# Minibinder edits against the endoribonuclease YbeY

YbeY is a bacterial endoribonuclease involved in ribosomal RNA maturation. Its site here spanned several strands, a neighbouring helix and an acidic loop.

Target sequence: MSGVRIHNTVAGIRVPRARLTRLAEIVLHAQGIAKSVNLILVADSTMRQLNRRFRRQDKTTDVLSFAMDEDIDPLLGEIYISIPTAKRNAAGDGRKLDEELLQLFCHGLLHLTGTHHPNAKARAEMKRLEDQYLLHLEKSRKR

Starting 71-residue minibinder: MKKKYKLLSELFDMLDDKVKELKKETKDRKEIQKKFNEFAEKLLEEYKFKSKEREESFKLRALIAVEIFLN

The predicted pose of the binder on its target:
């Protein structure tokens, strides 16, 4: 099965590597994709640089995904998550950082696999799918 | 001379490997960053990118590669 490579550039956090890896396995298997993904955890300053250069927006954001588009490339893409932004999101929603990271990563995986949300209905359907994968992950942890 | 071609993931691996190599030569982060930047620019000159988007992807990844392996 294709793997996930996780790079953390932010000090002082515990990264749920096993759960993130398993989530990618669940999502990619369900989507029929035998490719790998890189996950890079970054600071807000780095995310702002990425967002400015890639999207021409001088601001931070929570997640960016970047797909490879060559059919023969074994890498599906790269997903960048800002840890400081994820912490603020988690605190605002009353959730732990680990849960927010898993949700953001699931969201990024679905974008890499070609799932889009051009309107509110499509966004709600994507959210439901995210919830289903996250539930699958929690159930699979007992095995 | 005609530019070479590699998959973007292969170029990413070359960037990561270069940082690992430089870490073995010195602990000076500024020296690692300088030598890494020189290497990345040589790859931009040496390799053809399928599209402008692919070239920007490489530049984006190179921008943070030292941070990935030294933090």
């Amino acid at each position: 099965m294709s793997g996930v490579r996780i790079h953390n550039t932010v000090a002082g956090i515990r990264v749920p590597r096993a759960r993130l890896t398993r989530l990618a396995e669940i999502v990619l298997h369900a989507q029929g994709i035998a490719k790998s993904v890189n996950l890079i955890l970054v600071a807000d300053s780095t995310m702002r640089q990425l967002n400015r250069r890639f999207r021409r927006q001088d601001k931070t954001t929570d997640v960016l995904s970047f797909a490879m588009d060559e059919d023969i490339d074994p890498l599906l893409g790269e997903i960048y998550i800002s840890i400081p932004t994820a912490k603020r999101n988690a605190a605002g929603d009353g959730r732990k950082l680990d849960e927010e990271l898993l949700q953001l990563f699931c969201h990024g995986l679905l974008h890499l696999t070609g799932t889009h949300h051009p309107n509110a209905k499509a966004r709600a359907e994507m959210k439901r799918l995210e919830d289903q994968y996250l539930l699958h992950l929690e159930k699979s942890r007992k095995r | 001379m005609k530019k070479k071609y590699k998959l973007l993931s292969e170029l990413f691996d070359m960037l990561d490997d270069k940082v690992k190599e430089l870490k073995k030569e010195t602990k000076d982060r500024k020296e690692i960053q300088k030598k890494f930047n020189e290497f990345a620019e040589k790859l931009l000159e040496e390799y053809k990118f399928k599209s402008k988007e692919r070239e920007e992807s490489f530049k984006l990844r190179a921008l943070i590669a030292v941070e990935i392996f030294l933090n």

All structures and outcomes were computed, and none was checked by experiment. Each mutant was made from and compared with the template, the best design up to that point. Edited positions always belong to the binder.

## Phe12 to Gln and Glu56 to Tyr

This pair was predicted to be severely damaging. Phe12 had packed against target Met68 and Glu78, and Glu56 had formed a salt bridge with target Arg53. The mutant could not be placed reliably on YbeY, so neither edit could be singled out.

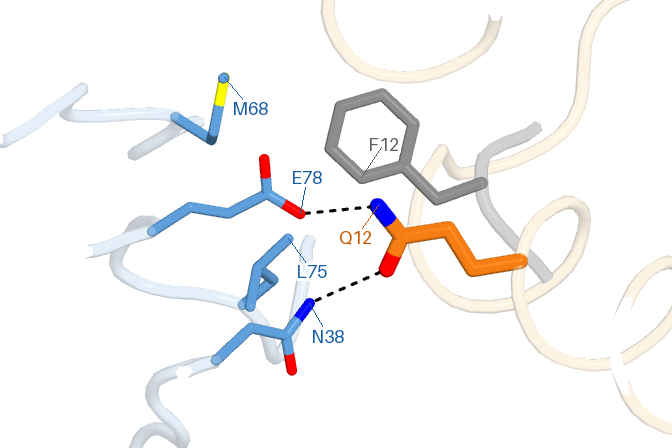
Phe12 to Gln near target Met68, Leu75 and Glu78, with the old side chain gray, the new one orange and target residues blue. Dashes in these pictures mark polar contacts in a single prediction; the discussion ignores those that don't recur across predictions.

## Arg54 to Gln, Ser57 to Asp and Glu67 to Leu

These edits were predicted to be tolerated but were not kept. Gln54 gave up a salt bridge to target Asp69, Asp57 lay against target Phe66 as serine had, and Leu67 traded a hydrogen bond to target Thr46 for packing. Those polar bonds seemed dispensable in this combination.

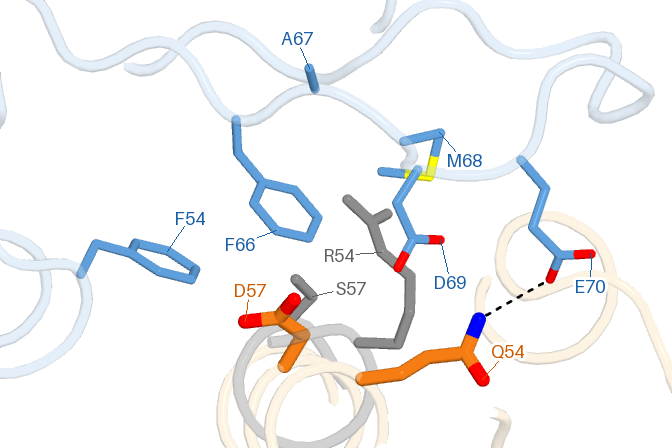
Arg54 to Gln and Ser57 to Asp, with target Phe66, Asp69 and Glu70.

## Lys6 to Ile and Leu60 to Met

The predicted effect was positive, and this mutant became the template. Loop position 6 had no lasting target contact in either form. In helix 3, Leu60 had touched target Leu50, whereas Met60 also reached Phe54 and Phe66. Flexible methionine may have suited this hydrophobic patch better, although the edits were not tested separately.

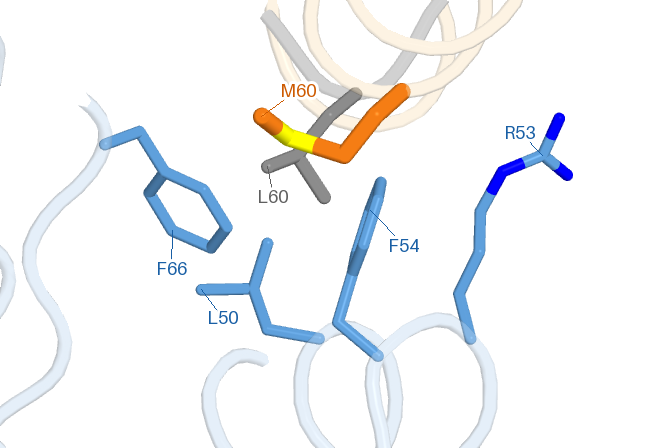
Leu60 to Met, with target Leu50, Phe54 and Phe66.

## Leu7 to Pro

Proline here was predicted to destabilize the complex strongly. Like leucine, it packed against target Ile72 and Asp73. Elsewhere, binder Leu8 gained a backbone hydrogen bond to Asp73, while binder Arg54 lost a salt bridge to target Glu70. These shifts did not clearly explain so large a penalty.

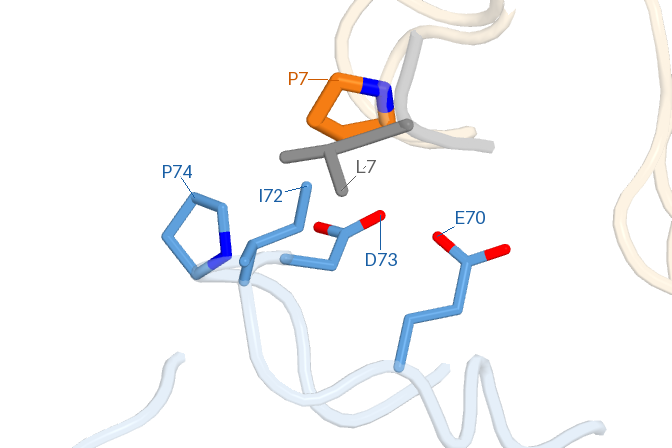
Leu7 to Pro, beside target Ile72 and Asp73.

## Tyr5 to Arg

This edit made no appreciable predicted difference, and the template stayed. Tyr5, in the N-terminal loop, had packed against and hydrogen-bonded to target Glu70. Arginine found no stable partner despite its complementary charge, suggesting that the tyrosine contact was not essential.

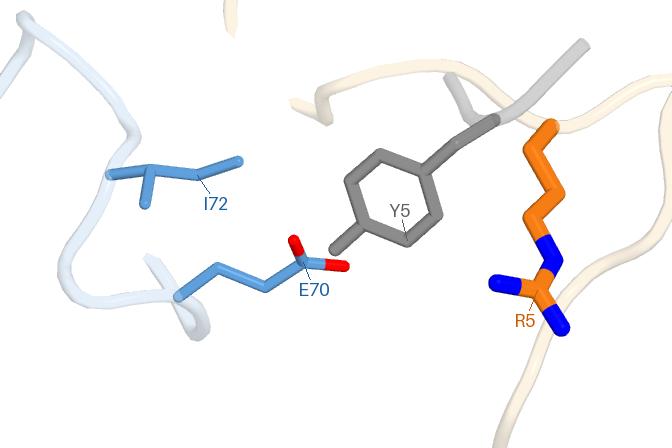
Tyr5 to Arg, with target Glu70 and Ile72.

## Leu8 to Met

The predicted effect was negative. Met8, in helix 1, retained leucine's packing on target Met68 and added a backbone hydrogen bond to Asp73. However, binder Tyr5 let go of target Glu70, and binder Arg54 exchanged its salt bridge with target Asp69 for hydrogen bonds to backbone. Branched leucine may have seated the target loop better.

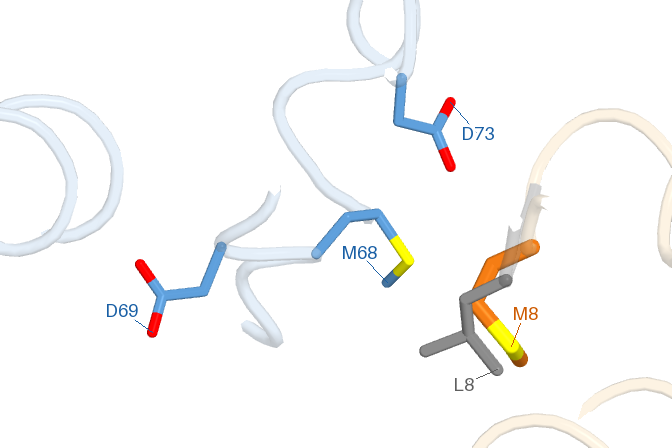
Leu8 to Met, with target Met68, Asp69 and Asp73.

## Asn71 to Leu

Leucine at the C-terminus was predicted to be tolerated and was not carried forward. Both side chains rested on target Thr9, so the added hydrophobicity apparently found nothing more to bury.

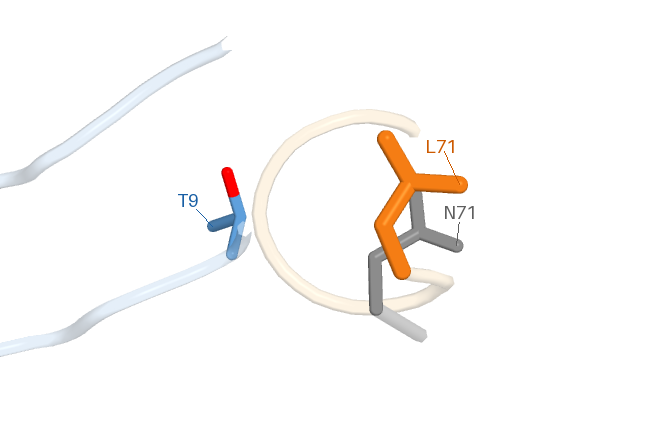
Asn71 to Leu, next to target Thr9.

## Leu7 to Phe

This edit was predicted to be highly damaging. The ring kept leucine's contacts with target Ile72 and Asp73 and reached Pro74. Yet binder Tyr5 and Arg54 lost their respective bonds to target Glu70 and Asp69, and binder Glu53 approached the like-charged Asp69. The extra contact may have come at the cost of the surrounding fit.

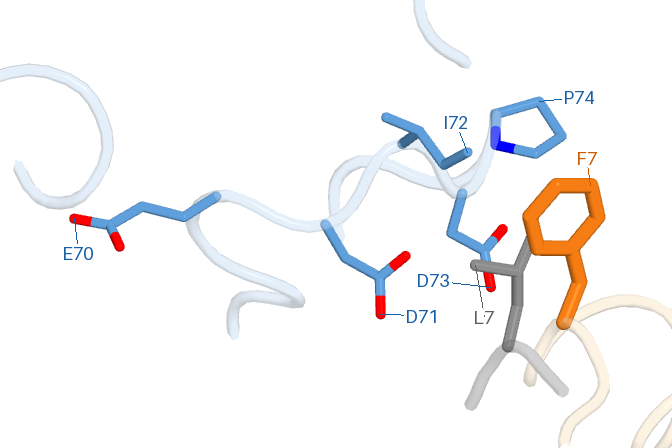
Leu7 to Phe, with target Ile72, Asp73 and Pro74.

## Ser57 to Trp

Tryptophan was predicted to stabilize the complex and entered the template. Ser57, in helix 3, had made no persistent contact in the preceding template. Trp57 packed against target Phe54, Phe66, Met68 and Glu78 and hydrogen-bonded to Tyr80. The indole probably filled an underused hydrophobic space while offering a polar anchor, outweighing losses such as binder Met60's contact with Phe66.

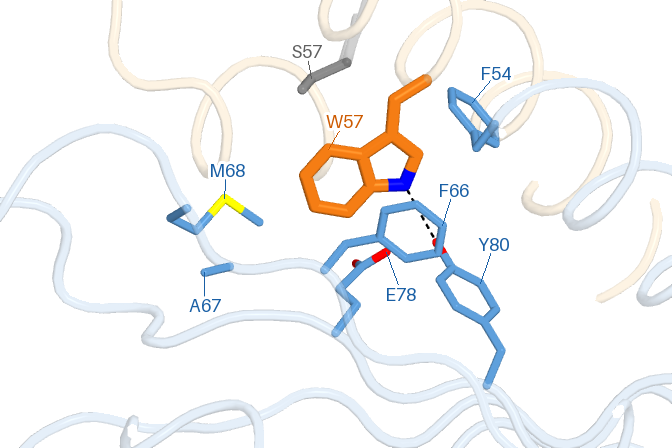
Ser57 to Trp, among target Phe54, Phe66, Met68, Glu78 and Tyr80.

## Ser9 to Arg, Trp57 to Met and Ile64 to Phe

Together these had a strongly negative predicted effect. Ser9 had hydrogen-bonded to target Asp73, Trp57 had occupied the aromatic patch, and Ile64 had packed on target Thr46 and Tyr80. No dependable binding arrangement emerged, leaving the cause unresolved.

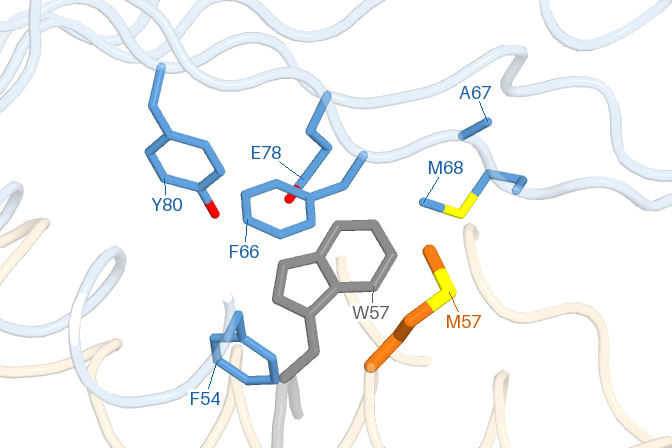
Trp57 to Met, with target Phe54, Phe66, Met68 and Tyr80.

## Leu8 to Ala, Phe12 to Tyr and Glu56 to Gln

The mutant was predicted to destabilize the complex greatly. Ala8 and Tyr12 both lost the packing on target Met68, and neutral Gln56 could not keep the salt bridge to target Arg53. Binder Trp57 also lost its Met68 contact and its hydrogen bond to target Tyr80. Uncovering Met68 plausibly contributed.

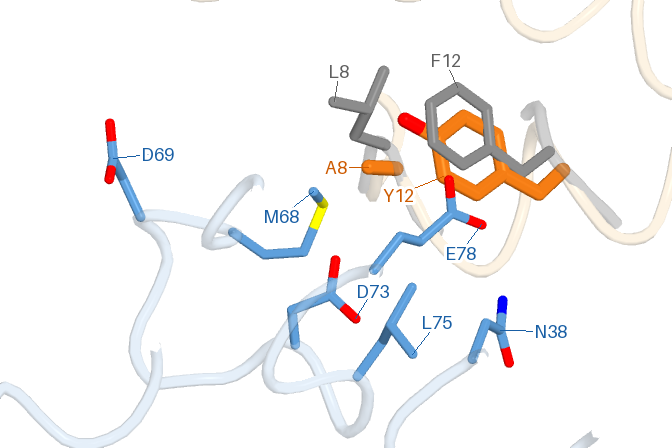
Phe12 to Tyr and Leu8 to Ala, with target Met68, Asp73, Leu75 and Glu78.

## Leu7 to Pro, Trp57 to Asp and Met60 to Phe

This combination was predicted to be very damaging. Pro7 shifted from target Glu70 and Ile72 toward Pro74, and Phe60 added a contact with target Phe54. Asp57 retained only target Phe66 from tryptophan's partners, and a small, charged side chain was probably poor cover for that patch.

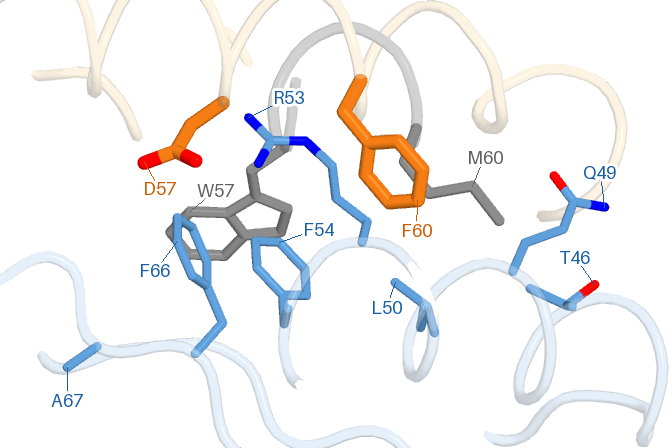
Met60 to Phe and Trp57 to Asp, with target Leu50, Arg53, Phe54 and Phe66.

## Ser9 to Ile, Glu56 to Met and Trp57 to Val

The predicted effect was large and negative. Ile9 lost serine's hydrogen bonds to target Asp73, Met56 lost the salt bridge to target Arg53, and Val57 reached only target Phe66 and Met68. All three were hydrophobic, but their packing apparently could not replace the polar bonds and the large ring.

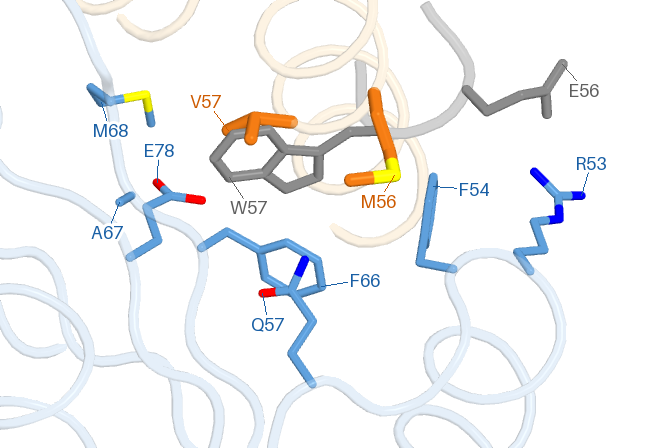
Trp57 to Val and Glu56 to Met, with target Arg53, Phe54, Phe66 and Met68.

## Glu56 to Arg

This charge reversal was predicted to be severely damaging. Glu56 had paired with target Arg53 and packed on Phe54. The new arginine did neither and sat close to the target's own Arg56, making repulsion a likely contributor.

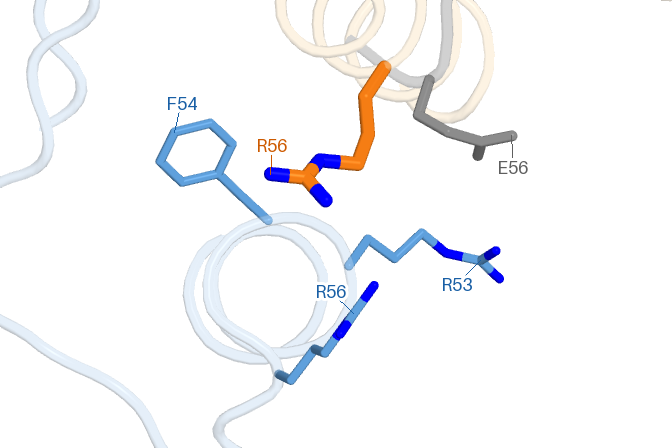
Glu56 to Arg, with target Arg53, Phe54 and Arg56.

## Leu7 to Pro and Trp57 to Asp

These two edits were predicted to destabilize the complex markedly. Pro7 kept only target Asp73 from leucine's contacts, and Asp57 merely grazed target Arg53 and Phe54. Losing the indole's packing and hydrogen bond probably mattered, though proline's share could not be separated.

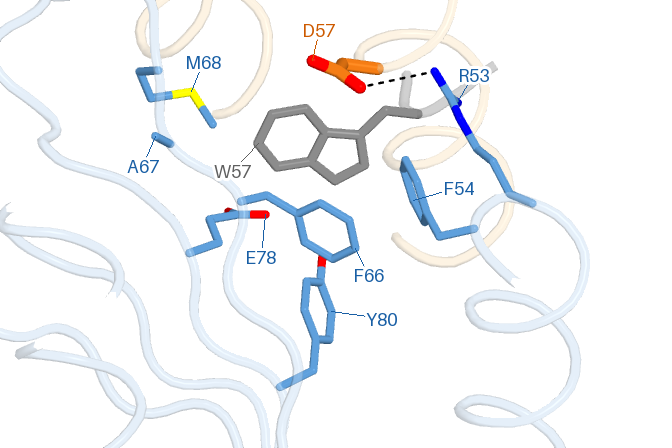
Trp57 to Asp, with target Arg53, Phe54, Phe66 and Tyr80.

## Tyr5 to Arg, Leu7 to Pro and Lys35 to Arg

The trio was predicted to be advantageous and became the template. Binder Arg5 replaced tyrosine's hydrogen bond to target Glu70 with a salt bridge. Pro7 packed on target Ile72 and Asp73 but released Glu70, while position 35, in helix 2, still had no steady target contact.

On the earlier template, which lacked Trp57, Tyr5 to Arg alone had been neutral and Leu7 to Pro strongly damaging. Proline may have positioned the arginine here, but no mutant isolated that pairing.

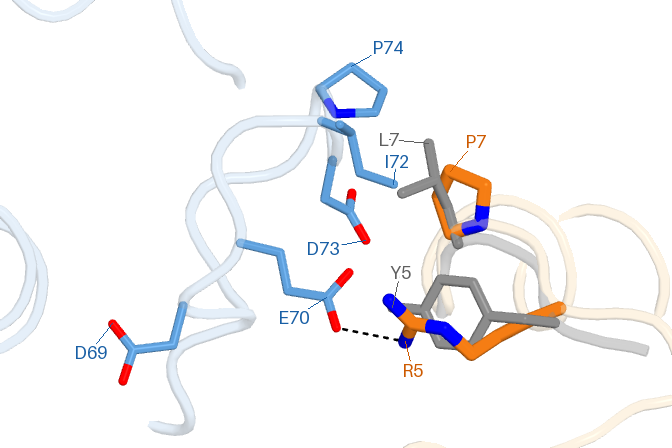
Leu7 to Pro and Tyr5 to Arg, with target Glu70, Ile72 and Asp73.

## The final design and what YbeY favored

That mutant was the best overall, with a confidently modelled interface and a predicted quality far above the start. It carried Tyr5 to Arg, Lys6 to Ile, Leu7 to Pro, Lys35 to Arg, Ser57 to Trp and Leu60 to Met.

Final sequence: MKKKRIPLSELFDMLDDKVKELKKETKDRKEIQKRFNEFAEKLLEEYKFKSKEREEWFKMRALIAVEIFLN

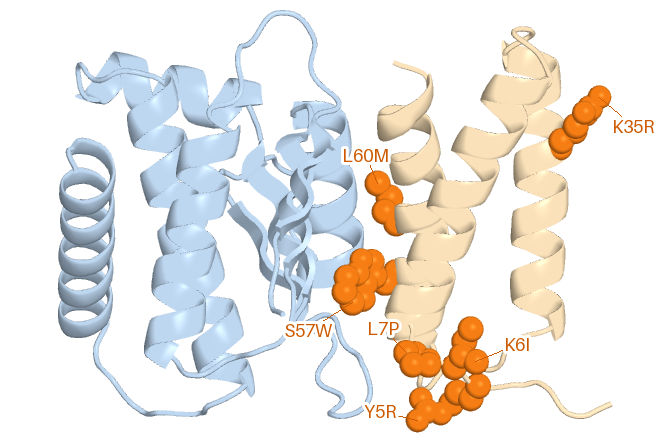
The final complex, with the target pale blue, the binder pale orange and side chains that differ from the start as orange spheres.

The predictions favored a hydrophobic centre on helix 3. Trp57, the only edit to help on its own, covered target Phe54, Phe66 and Met68 and hydrogen-bonded to Tyr80. Met60 and Ile64 extended the packing over target Leu50, and binder Arg61 paired with target Glu78.

On helix 1, they favored Leu8 and Phe12 against target Met68, with small, polar Ser9 bonding to target Asp73. Only position 8 was tested alone. In the preceding loop, Arg5 and Pro7 were favored as part of a combination, whereas phenylalanine at 7, or proline unaccompanied, fared badly.

Glutamate was preferred at binder position 56, facing a basic stretch of the target, although its salt bridge was absent from the final model. Positions 54, 67 and 71 appeared more forgiving. The predictions argued against a positive charge at 56, against shortening or lengthening Leu8, and against giving up Trp57, since every mutant that replaced it was predicted to be far worse.